The starting design was a 64-residue minibinder with two main helices, modelled against the 50S ribosomal protein L17 of Candidatus Niyogibacteria (possibly just one domain of that protein).

Target sequence: MRHRKKGRKFGRVRKTRKAFLKSVLRSFVERGKIETTLARAKTVGSLAEKLVTKAKKGGLSKRREIMFWLTPSQTSKILEISQAFKNRRGGYTRITRTRRREHDKAEMAILEFVK

Starting binder sequence: QLDEDNLTMADWELASNTAKEAVKEFLKKNPNASDKEERKAFYDVFDEVAEEILEEKAKRRAKQ

This is the structural model for those sequences.
């Protein structure tokens, strides 16, 4: 009798969370500003800032790395966004806490690209 | 805004979509693949398609 299912459950949970994270990130890049839970805002914000850094460096290699996360159209968008941060070395996003969501008490926040 | 490697949006879409399909097949065959292995599978196919496109464009320029 073998107990090998824990690896598969962990793998499925990780893959489901990764797909959701991609969806939130894509929405953020499209809109420039989203409201989500504070935890998601922190995670997506960090990833978005890494993609801006890659976009600033440019080249085929960095563009393909961005396209792992984003569609080609969204990649063009973040390349455009990154030009606004040409003279900044980090801190491309801001998180502003708003309120707790009523039904589950989740702490909510606005994630946005800074100006 | 084209860079010097002269890839169009359609070219980027072809490379990206081809690489995404290859990753789906890779994950079917390798259900325990790490995040790093998944990214490598995407990058390898993406680069292969992009290189083929750039080579074809270079052949056309050489004929002119």
């Amino acid at each position: 009798m073998r107990h090998r299912k824990k690896g598969r459950k962990f793998g499925r949970v990780r893959k489901t969370r990764k797909a959701f994270l991609k969806s939130v990130l894509r929405s953020f890049v499209e809109r420039g500003k989203i409201e989500t839970t504070l935890a998601r805002a922190k995670t997506v914000g960090s990833l978005a800032e890494k993609l801006v850094t890659k976009a600033k460096k440019g080249g085929l290699s960095k563009r393909r790395e961005i396209m792992f996360w984003l569609t080609p159209s969204q990649t063009s968008k973040i390349l455009e966004i990154s030009q606004a941060f040409k003279n900044r070395r980090g801190g491309y996003t801001r998180i502003t806490r708003t309120r707790r969501r009523e039904h589950d008490k989740a702490e909510m926040a606005i994630l946005e690209f800074v100006k | 805004q084209l860079d010097e490697d002269n890839l169009t949006m359609a070219d980027w879409e072809l490379a990206s979509n081809t690489a995404k399909e290859a990753v789906k097949e890779f994950l079917k065959k390798n259900p325990n693949a790490s995040d790093k292995e998944e990214r490598k599978a995407f990058y390898d196919v993406f680069d292969e398609v992009a290189e083929e496109i750039l080579e074809e464009k270079a052949k056309r320029r050489a004929k002119q």

The binder laid both helices against a target surface where basic and hydrophobic side chains mingled. On its first helix, M9, E13 and S16 gathered around target P72, while W12 rested against target L60, R63 and M67. On its second helix, R39, F42, Y43 and F46 covered the target's R64, E65, M67 and F68. Acidic binder residues flanked this largely aromatic strip. At one end, D35 and E38 formed salt bridges with target K18, and at the other, D47 paired with target R64.

All structures here were predicted, and every change in binding reflects a computer model's assessment of those structures rather than a measurement. Each variant was made from, and compared with, the best design up to that point, called the parent.

## Variant 1: D47→N

The edit D47→N, on the binder's second helix, was predicted to bind far worse. In the parent, the aspartate lay against target R64 and formed a salt bridge with it. Asparagine has almost the same shape but no charge, which suggests that the charge mattered. The variant could not be placed on the target reliably, so its own contacts were unknown, and it was set aside.

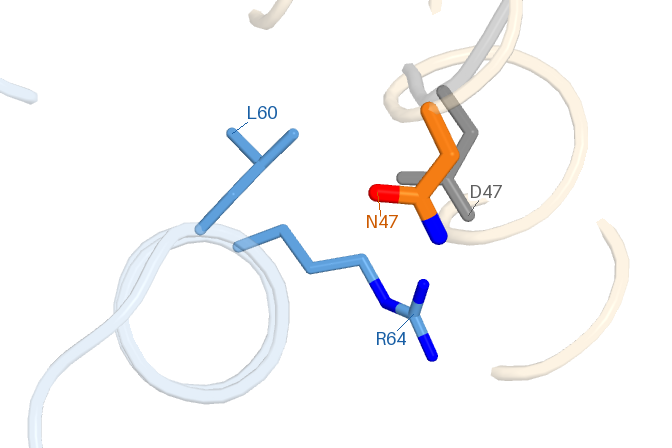
D47→N overlaid on the parent's pose near target L60 and R64, with the old side chain in gray, the new one in orange and target residues in blue. In every panel, a dashed line is a polar contact in that particular model; the text goes by what most predictions agree on, which may be fewer bonds.

## Variant 2: D47→S

At the same position, D47→S was also predicted to be highly damaging. Serine is neutral and shorter than aspartate, so it could not replace the salt bridge to target R64. Again no dependable binding pose emerged. The loss of negative charge, common to both replacements, was the likeliest cause, and D47 stayed.

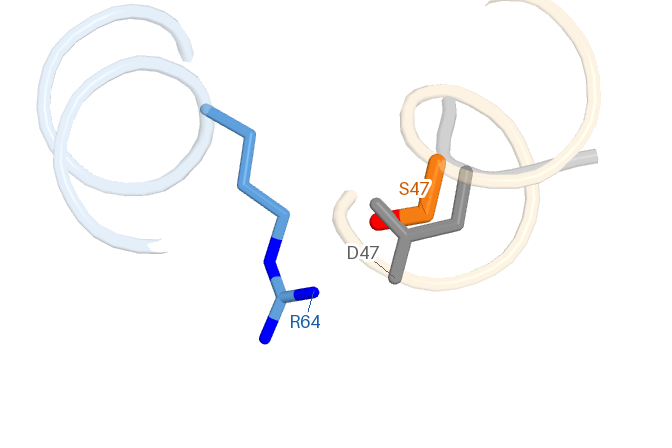
D47→S overlaid on the parent's pose, beside target R64.

## Variant 3: E51→N

One turn further along the second helix, E51→N was expected to enhance affinity. The glutamate had made no consistent contact with the target, and the asparagine only grazed target L60. A shorter, neutral side chain may have been easier to accommodate beside a leucine, although so faint a contact explained little. This variant became the parent.

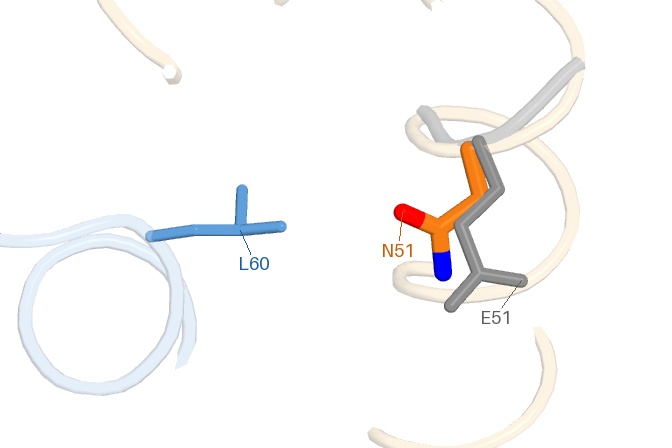
E51→N at the edge of the interface, near target L60.

## Variant 4: M9→F/Y43→W

The pair M9→F/Y43→W was predicted to bind much worse. In the parent, M9 on the first helix touched target P72, and Y43 on the second lay along target R64 and E65. Both edits added aromatic bulk at sites that were already occupied, so crowding was plausible. However, the variant had no trustworthy pose, and the blame could not be assigned to either edit. Neither was kept.

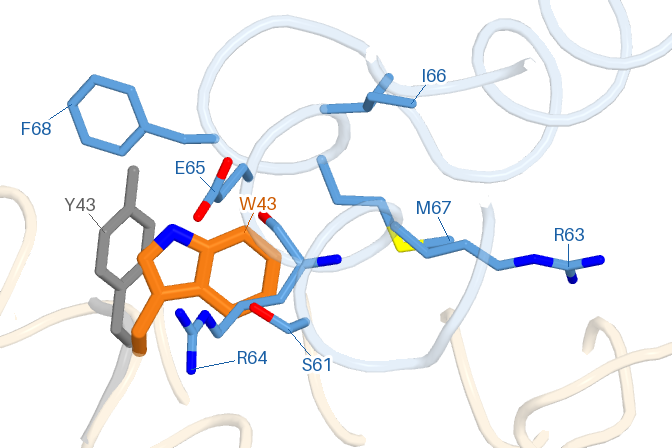
Y43→W overlaid on the parent's pose, with target S61 and R63 through F68.

## Variant 5: F46→M

A large reduction in affinity was expected from F46→M, on the second helix. The phenylalanine had reached both target R64 and M67, whereas methionine kept only the contact with M67. A flat, rigid ring can lie along an arginine side chain in a way that a thin, flexible one cannot. Hydrophobicity alone was apparently insufficient here, and F46 was retained.

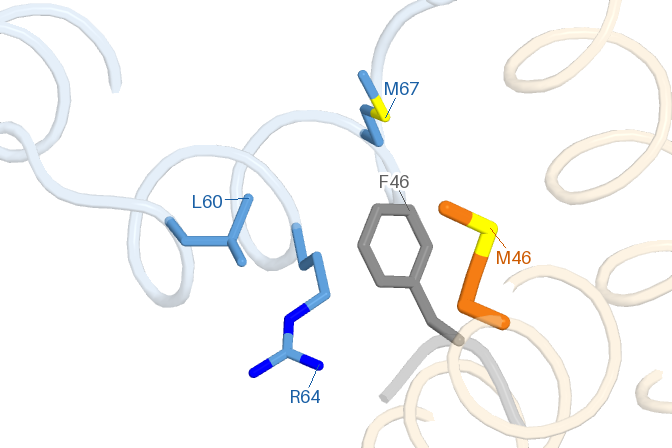
F46→M among target L60, R64 and M67.

## Variant 6: S16→V

On the first helix, S16→V was predicted to be severely damaging. The serine had sat against target P72, but with valine the pose became too uncertain to interpret. Valine branches close to the backbone, which suits helices poorly and may have put rigid bulk in an awkward place beside the proline. That explanation remained a conjecture, and the edit was dropped.

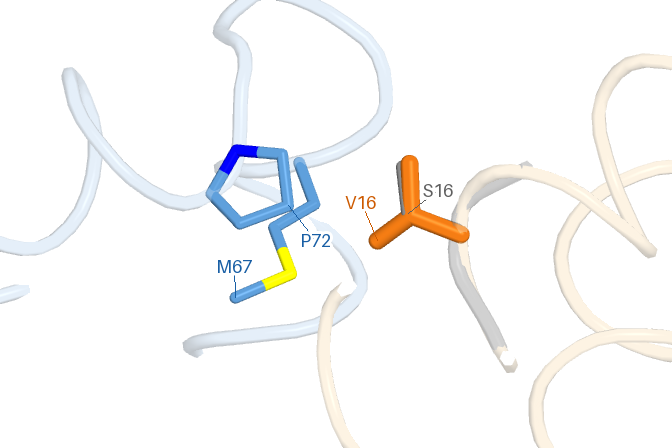
S16→V overlaid on the parent's pose, near target M67 and P72.

## Variant 7: D3→T

D3→T, in the loop at the binder's N terminus, was predicted to be advantageous. Neither side chain made lasting contact with the target, but the interface shifted elsewhere. Binder W12 now reached target P72, binder D35 gained a salt bridge with target R14, and binder K20 no longer sat close to the like charge of target R26. These changes looked favorable, although the contacts did not reveal how the edit produced them. T3 was carried forward alongside N51.

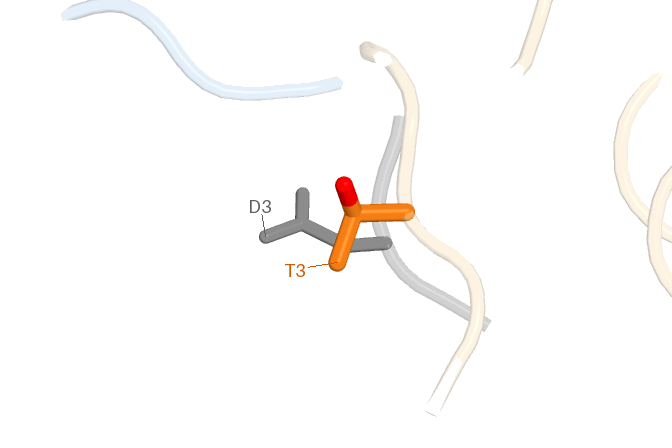
D3→T, with no target residue near enough to be drawn.

## Variant 8: N32→D

In the loop between the binder's helices, N32→D was predicted to be tolerated, leaving binding about the same. The asparagine had no regular partner, and the aspartate merely brushed target G7 and R8, without forming a salt bridge. Elsewhere, binder A50 lost contact with target L60. Simply placing an acid near an arginine brought no evident benefit, so the parent stood.

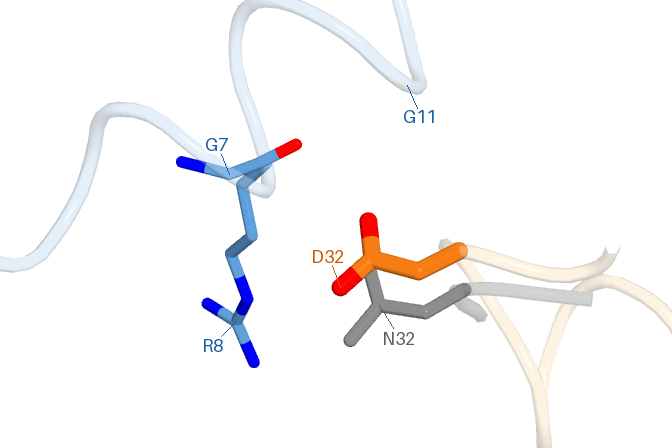
N32→D near target G7, R8 and G11.

## Variant 9: D5→K/S16→W

The double edit D5→K/S16→W was predicted to bind better. In the N-terminal loop, D5 had been in marginal contact with target R63, and the lysine found no stable partner. On the first helix, serine had touched only target P72. Tryptophan spread across target M67, T71 and P72 and formed a hydrogen bond to the backbone of M67, while binder W12 gave up its contact with P72.

Unlike valine, tryptophan branches further from the backbone and offers a broad ring with a hydrogen-bond donor, which may explain why it fitted here. The new contacts pointed to W16, but neither edit was tested alone, so the predicted gain belonged to the pair. Both entered the parent.

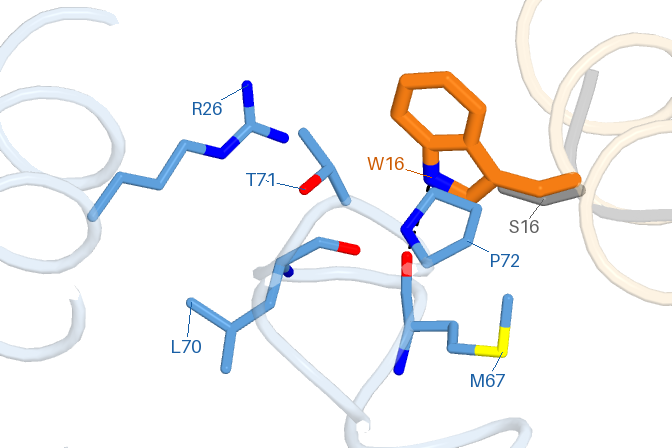
S16→W with target R26, M67, L70, T71 and P72.

## Variant 10: D35→L

Predicted affinity was essentially unchanged by D35→L, near the start of the second helix. The aspartate's salt bridges with target R14 and K18 gave way to nonpolar contacts between the leucine and target K18 and F68. The new packing may have offset the lost electrostatic attraction, since exposed salt bridges often contribute only modestly. With nothing gained, D35 remained.

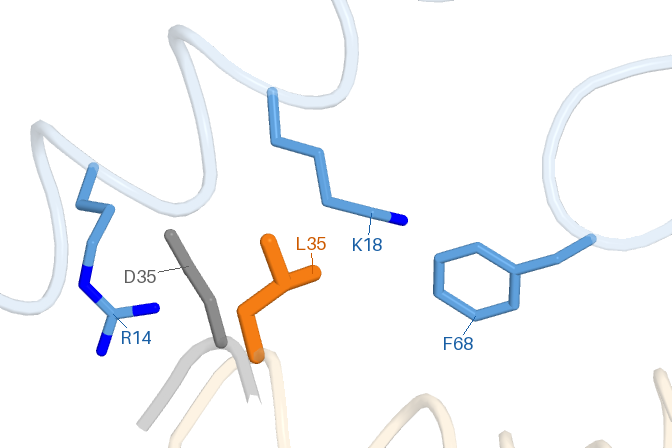
D35→L beside target R14, K18 and F68.

## Variant 11: L27→S/F42→H

Together, L27→S/F42→H were expected to reduce affinity. L27, late in the first helix, had leaned against target K15, a contact that serine did not maintain. F42, on the second helix, had spanned target M67 and F68, but the smaller, more polar histidine reached only F68. Binder E38 also lost its salt bridge with target K18 and its contact with F68. Any of these losses could have contributed, and both edits were discarded.

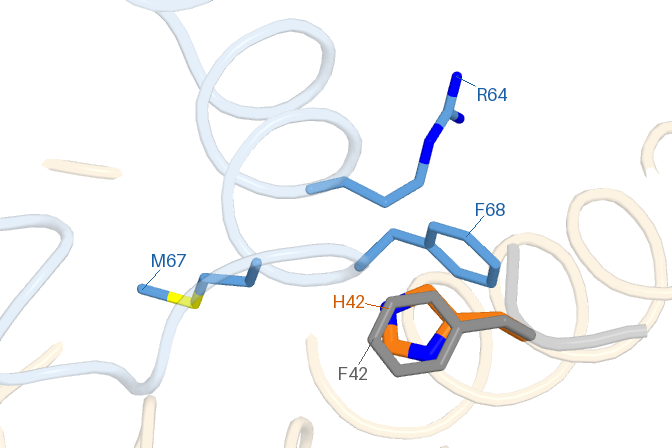
F42→H with target R64, M67 and F68.

## Variant 12: N32→F

Back in the connecting loop, N32→F was predicted to bind about as well as the parent. The asparagine by now skimmed target G11, whereas phenylalanine settled against target G7 and R8. As neither an acid nor an aromatic ring had made a difference, this position seemed peripheral to the interface. The edit was not adopted.

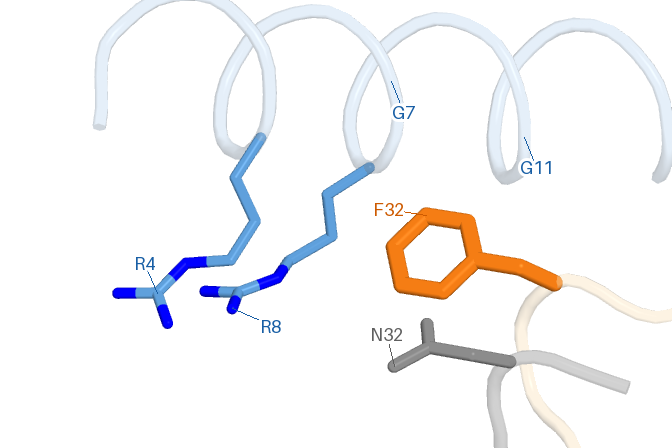
N32→F near target R4, G7, R8 and G11.

## Variant 13: D47→N

Made in the current parent, D47→N was again predicted to bind far worse. This time the contacts could be read. Asparagine still lay against target R64, but a neutral hydrogen bond replaced the salt bridge. A new hydrogen bond from the backbone of binder P31 to target K15 did not compensate. With the local packing preserved, this was the clearest indication that position 47 needed its charge, and aspartate was kept.

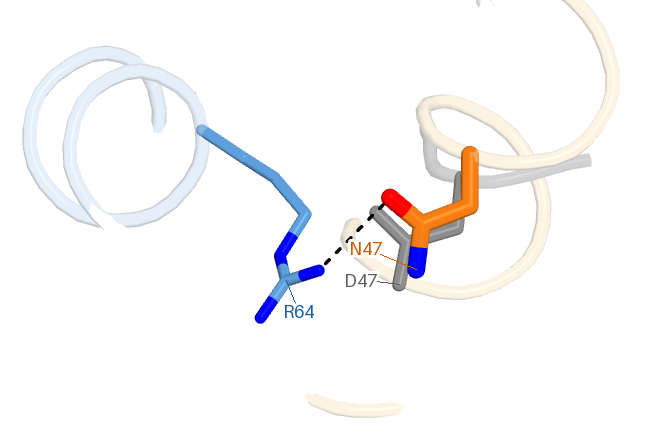
D47→N facing target R64.

## Variant 14: F42→E

The second-helix edit F42→E was predicted to be very damaging. It removed the ring that had covered target M67 and F68, and the variant's position on the target could not be established. Although the target was rich in basic residues, this spot was hydrophobic, and burying a carboxylate there would probably be costly. F42 stayed in place.

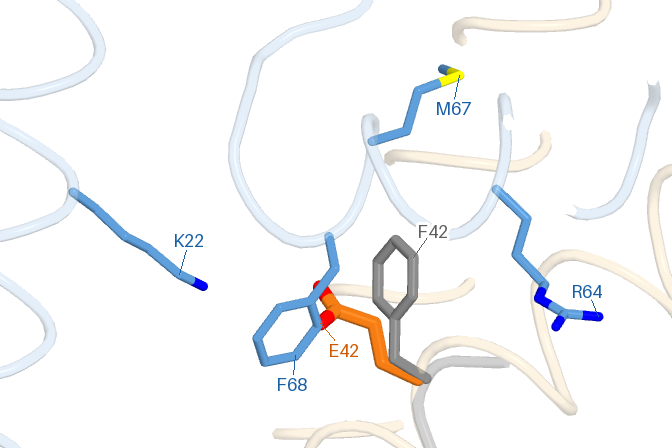
F42→E overlaid on the parent's pose, with target K22, R64, M67 and F68.

## Variant 15: W12→E/L27→Y

Two edits on the first helix, W12→E/L27→Y, were expected to reduce affinity sharply. The tryptophan had lain across target L60, R63 and M67. Glutamate still touched R63 and M67 and even formed a salt bridge with R63, but it lost L60. At binder position 27, leucine's contact with target K15 gave way to a glancing one between tyrosine and target K18. The new ion pair apparently could not make up for the lost packing, though the effects of the two edits could not be separated. Neither was carried forward.

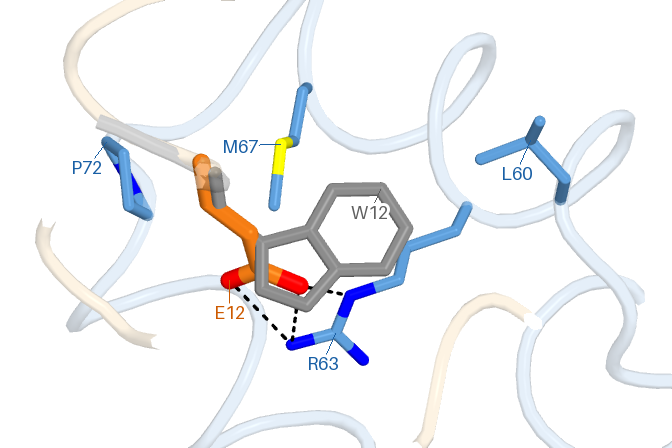
W12→E among target L60, R63, M67 and P72.

## Variant 16: E38→S

E38→S, on the second helix, was predicted to bind much worse. The glutamate had served two roles, pairing its charge with target K18 and resting its side chain against target F68. Serine was probably too short for either, and no reliable pose was obtained. Since the nearby D35 had been replaceable by leucine, the two acids may have differed in importance, or serine may simply have offered nothing in exchange. E38 was preserved.

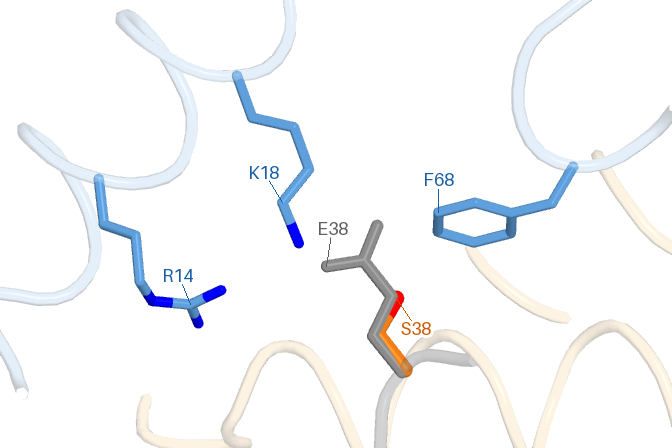
E38→S overlaid on the parent's pose, with target R14, K18 and F68.

## Variant 17: Y43→R

Also on the second helix, Y43→R was predicted to be tolerated, with no clear change in binding. Tyrosine had contacted target R64 and E65, while arginine lay against R64 alone, bringing like charges close together. Binder F42 gained contact with R64, and binder D47 no longer nestled against it. Arginines can stack despite their charge, and the neighboring acid may have softened the repulsion. The parent kept its tyrosine.

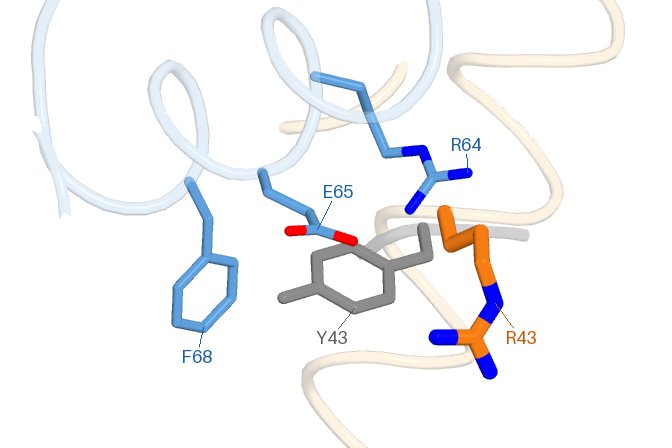
Y43→R beside target R64, E65 and F68.

## Variant 18: E4→D/A33→N

The loop edits E4→D/A33→N were predicted to have little effect on affinity. Near the N terminus, aspartate preserved the contacts that glutamate had made with target G59 and L60. In the connecting loop, the hydrogen bond from the backbone of A33 to target R14 disappeared with asparagine. That bond may have contributed little, unless the other edit masked its loss. The parent was left unchanged.

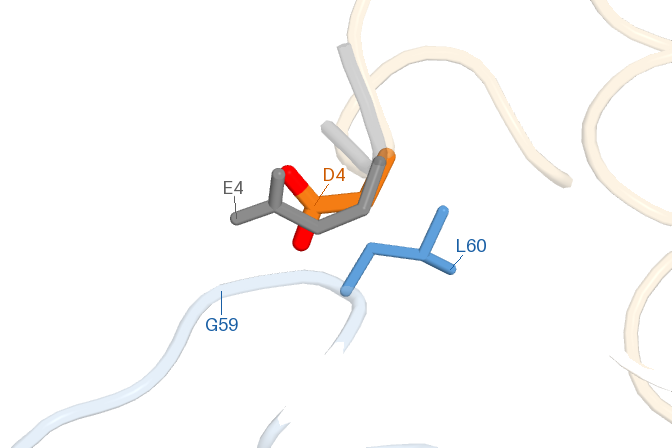
E4→D next to target G59 and L60.

## The final design

The best design overall was variant 9, which had accumulated D3→T/D5→K/S16→W/E51→N. It was predicted to bind far better than the starting design, and its interface was modelled with confidence.

Final binder sequence: QLTEKNLTMADWELAWNTAKEAVKEFLKKNPNASDKEERKAFYDVFDEVANEILEEKAKRRAKQ

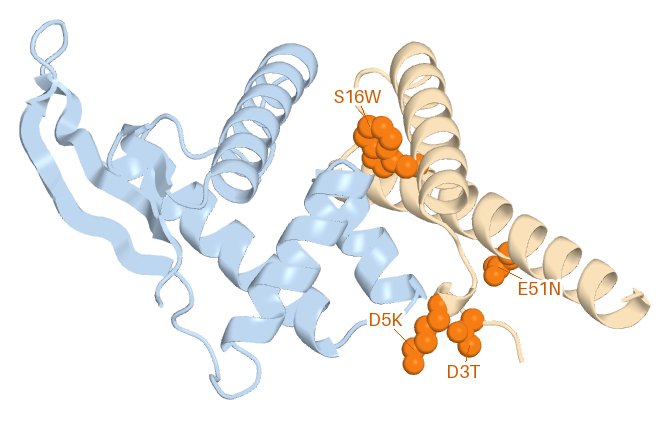
The whole final complex, with the target in pale blue, the binder in pale orange and the side chains that differ from the start as orange spheres.

The predictions favored a binder that covered the hydrophobic surface around target M67 with aromatic rings. Binder F42 spanned target M67 and F68, and binder F46 linked target M67 and R64. Tryptophans at binder positions 12 and 16 extended this cover toward target L60 and P72, although the evidence for both came from paired edits.

Around this core, the predictions favored two well-placed acids on the binder: aspartate at 47 for target R64, and glutamate at 38 for target K18 and F68. Binder positions 32, 35 and 43 were more permissive, and the neutral T3 and N51 were preferred to the original acids at the margins. The changes to avoid, by these predictions, were neutralizing D47, shortening E38 to serine, introducing valine at 16, and exchanging the central rings for polar or slimmer side chains. Despite the target's abundant positive charge, the modelled interface rewarded acids only at particular sites and depended on aromatic packing between them.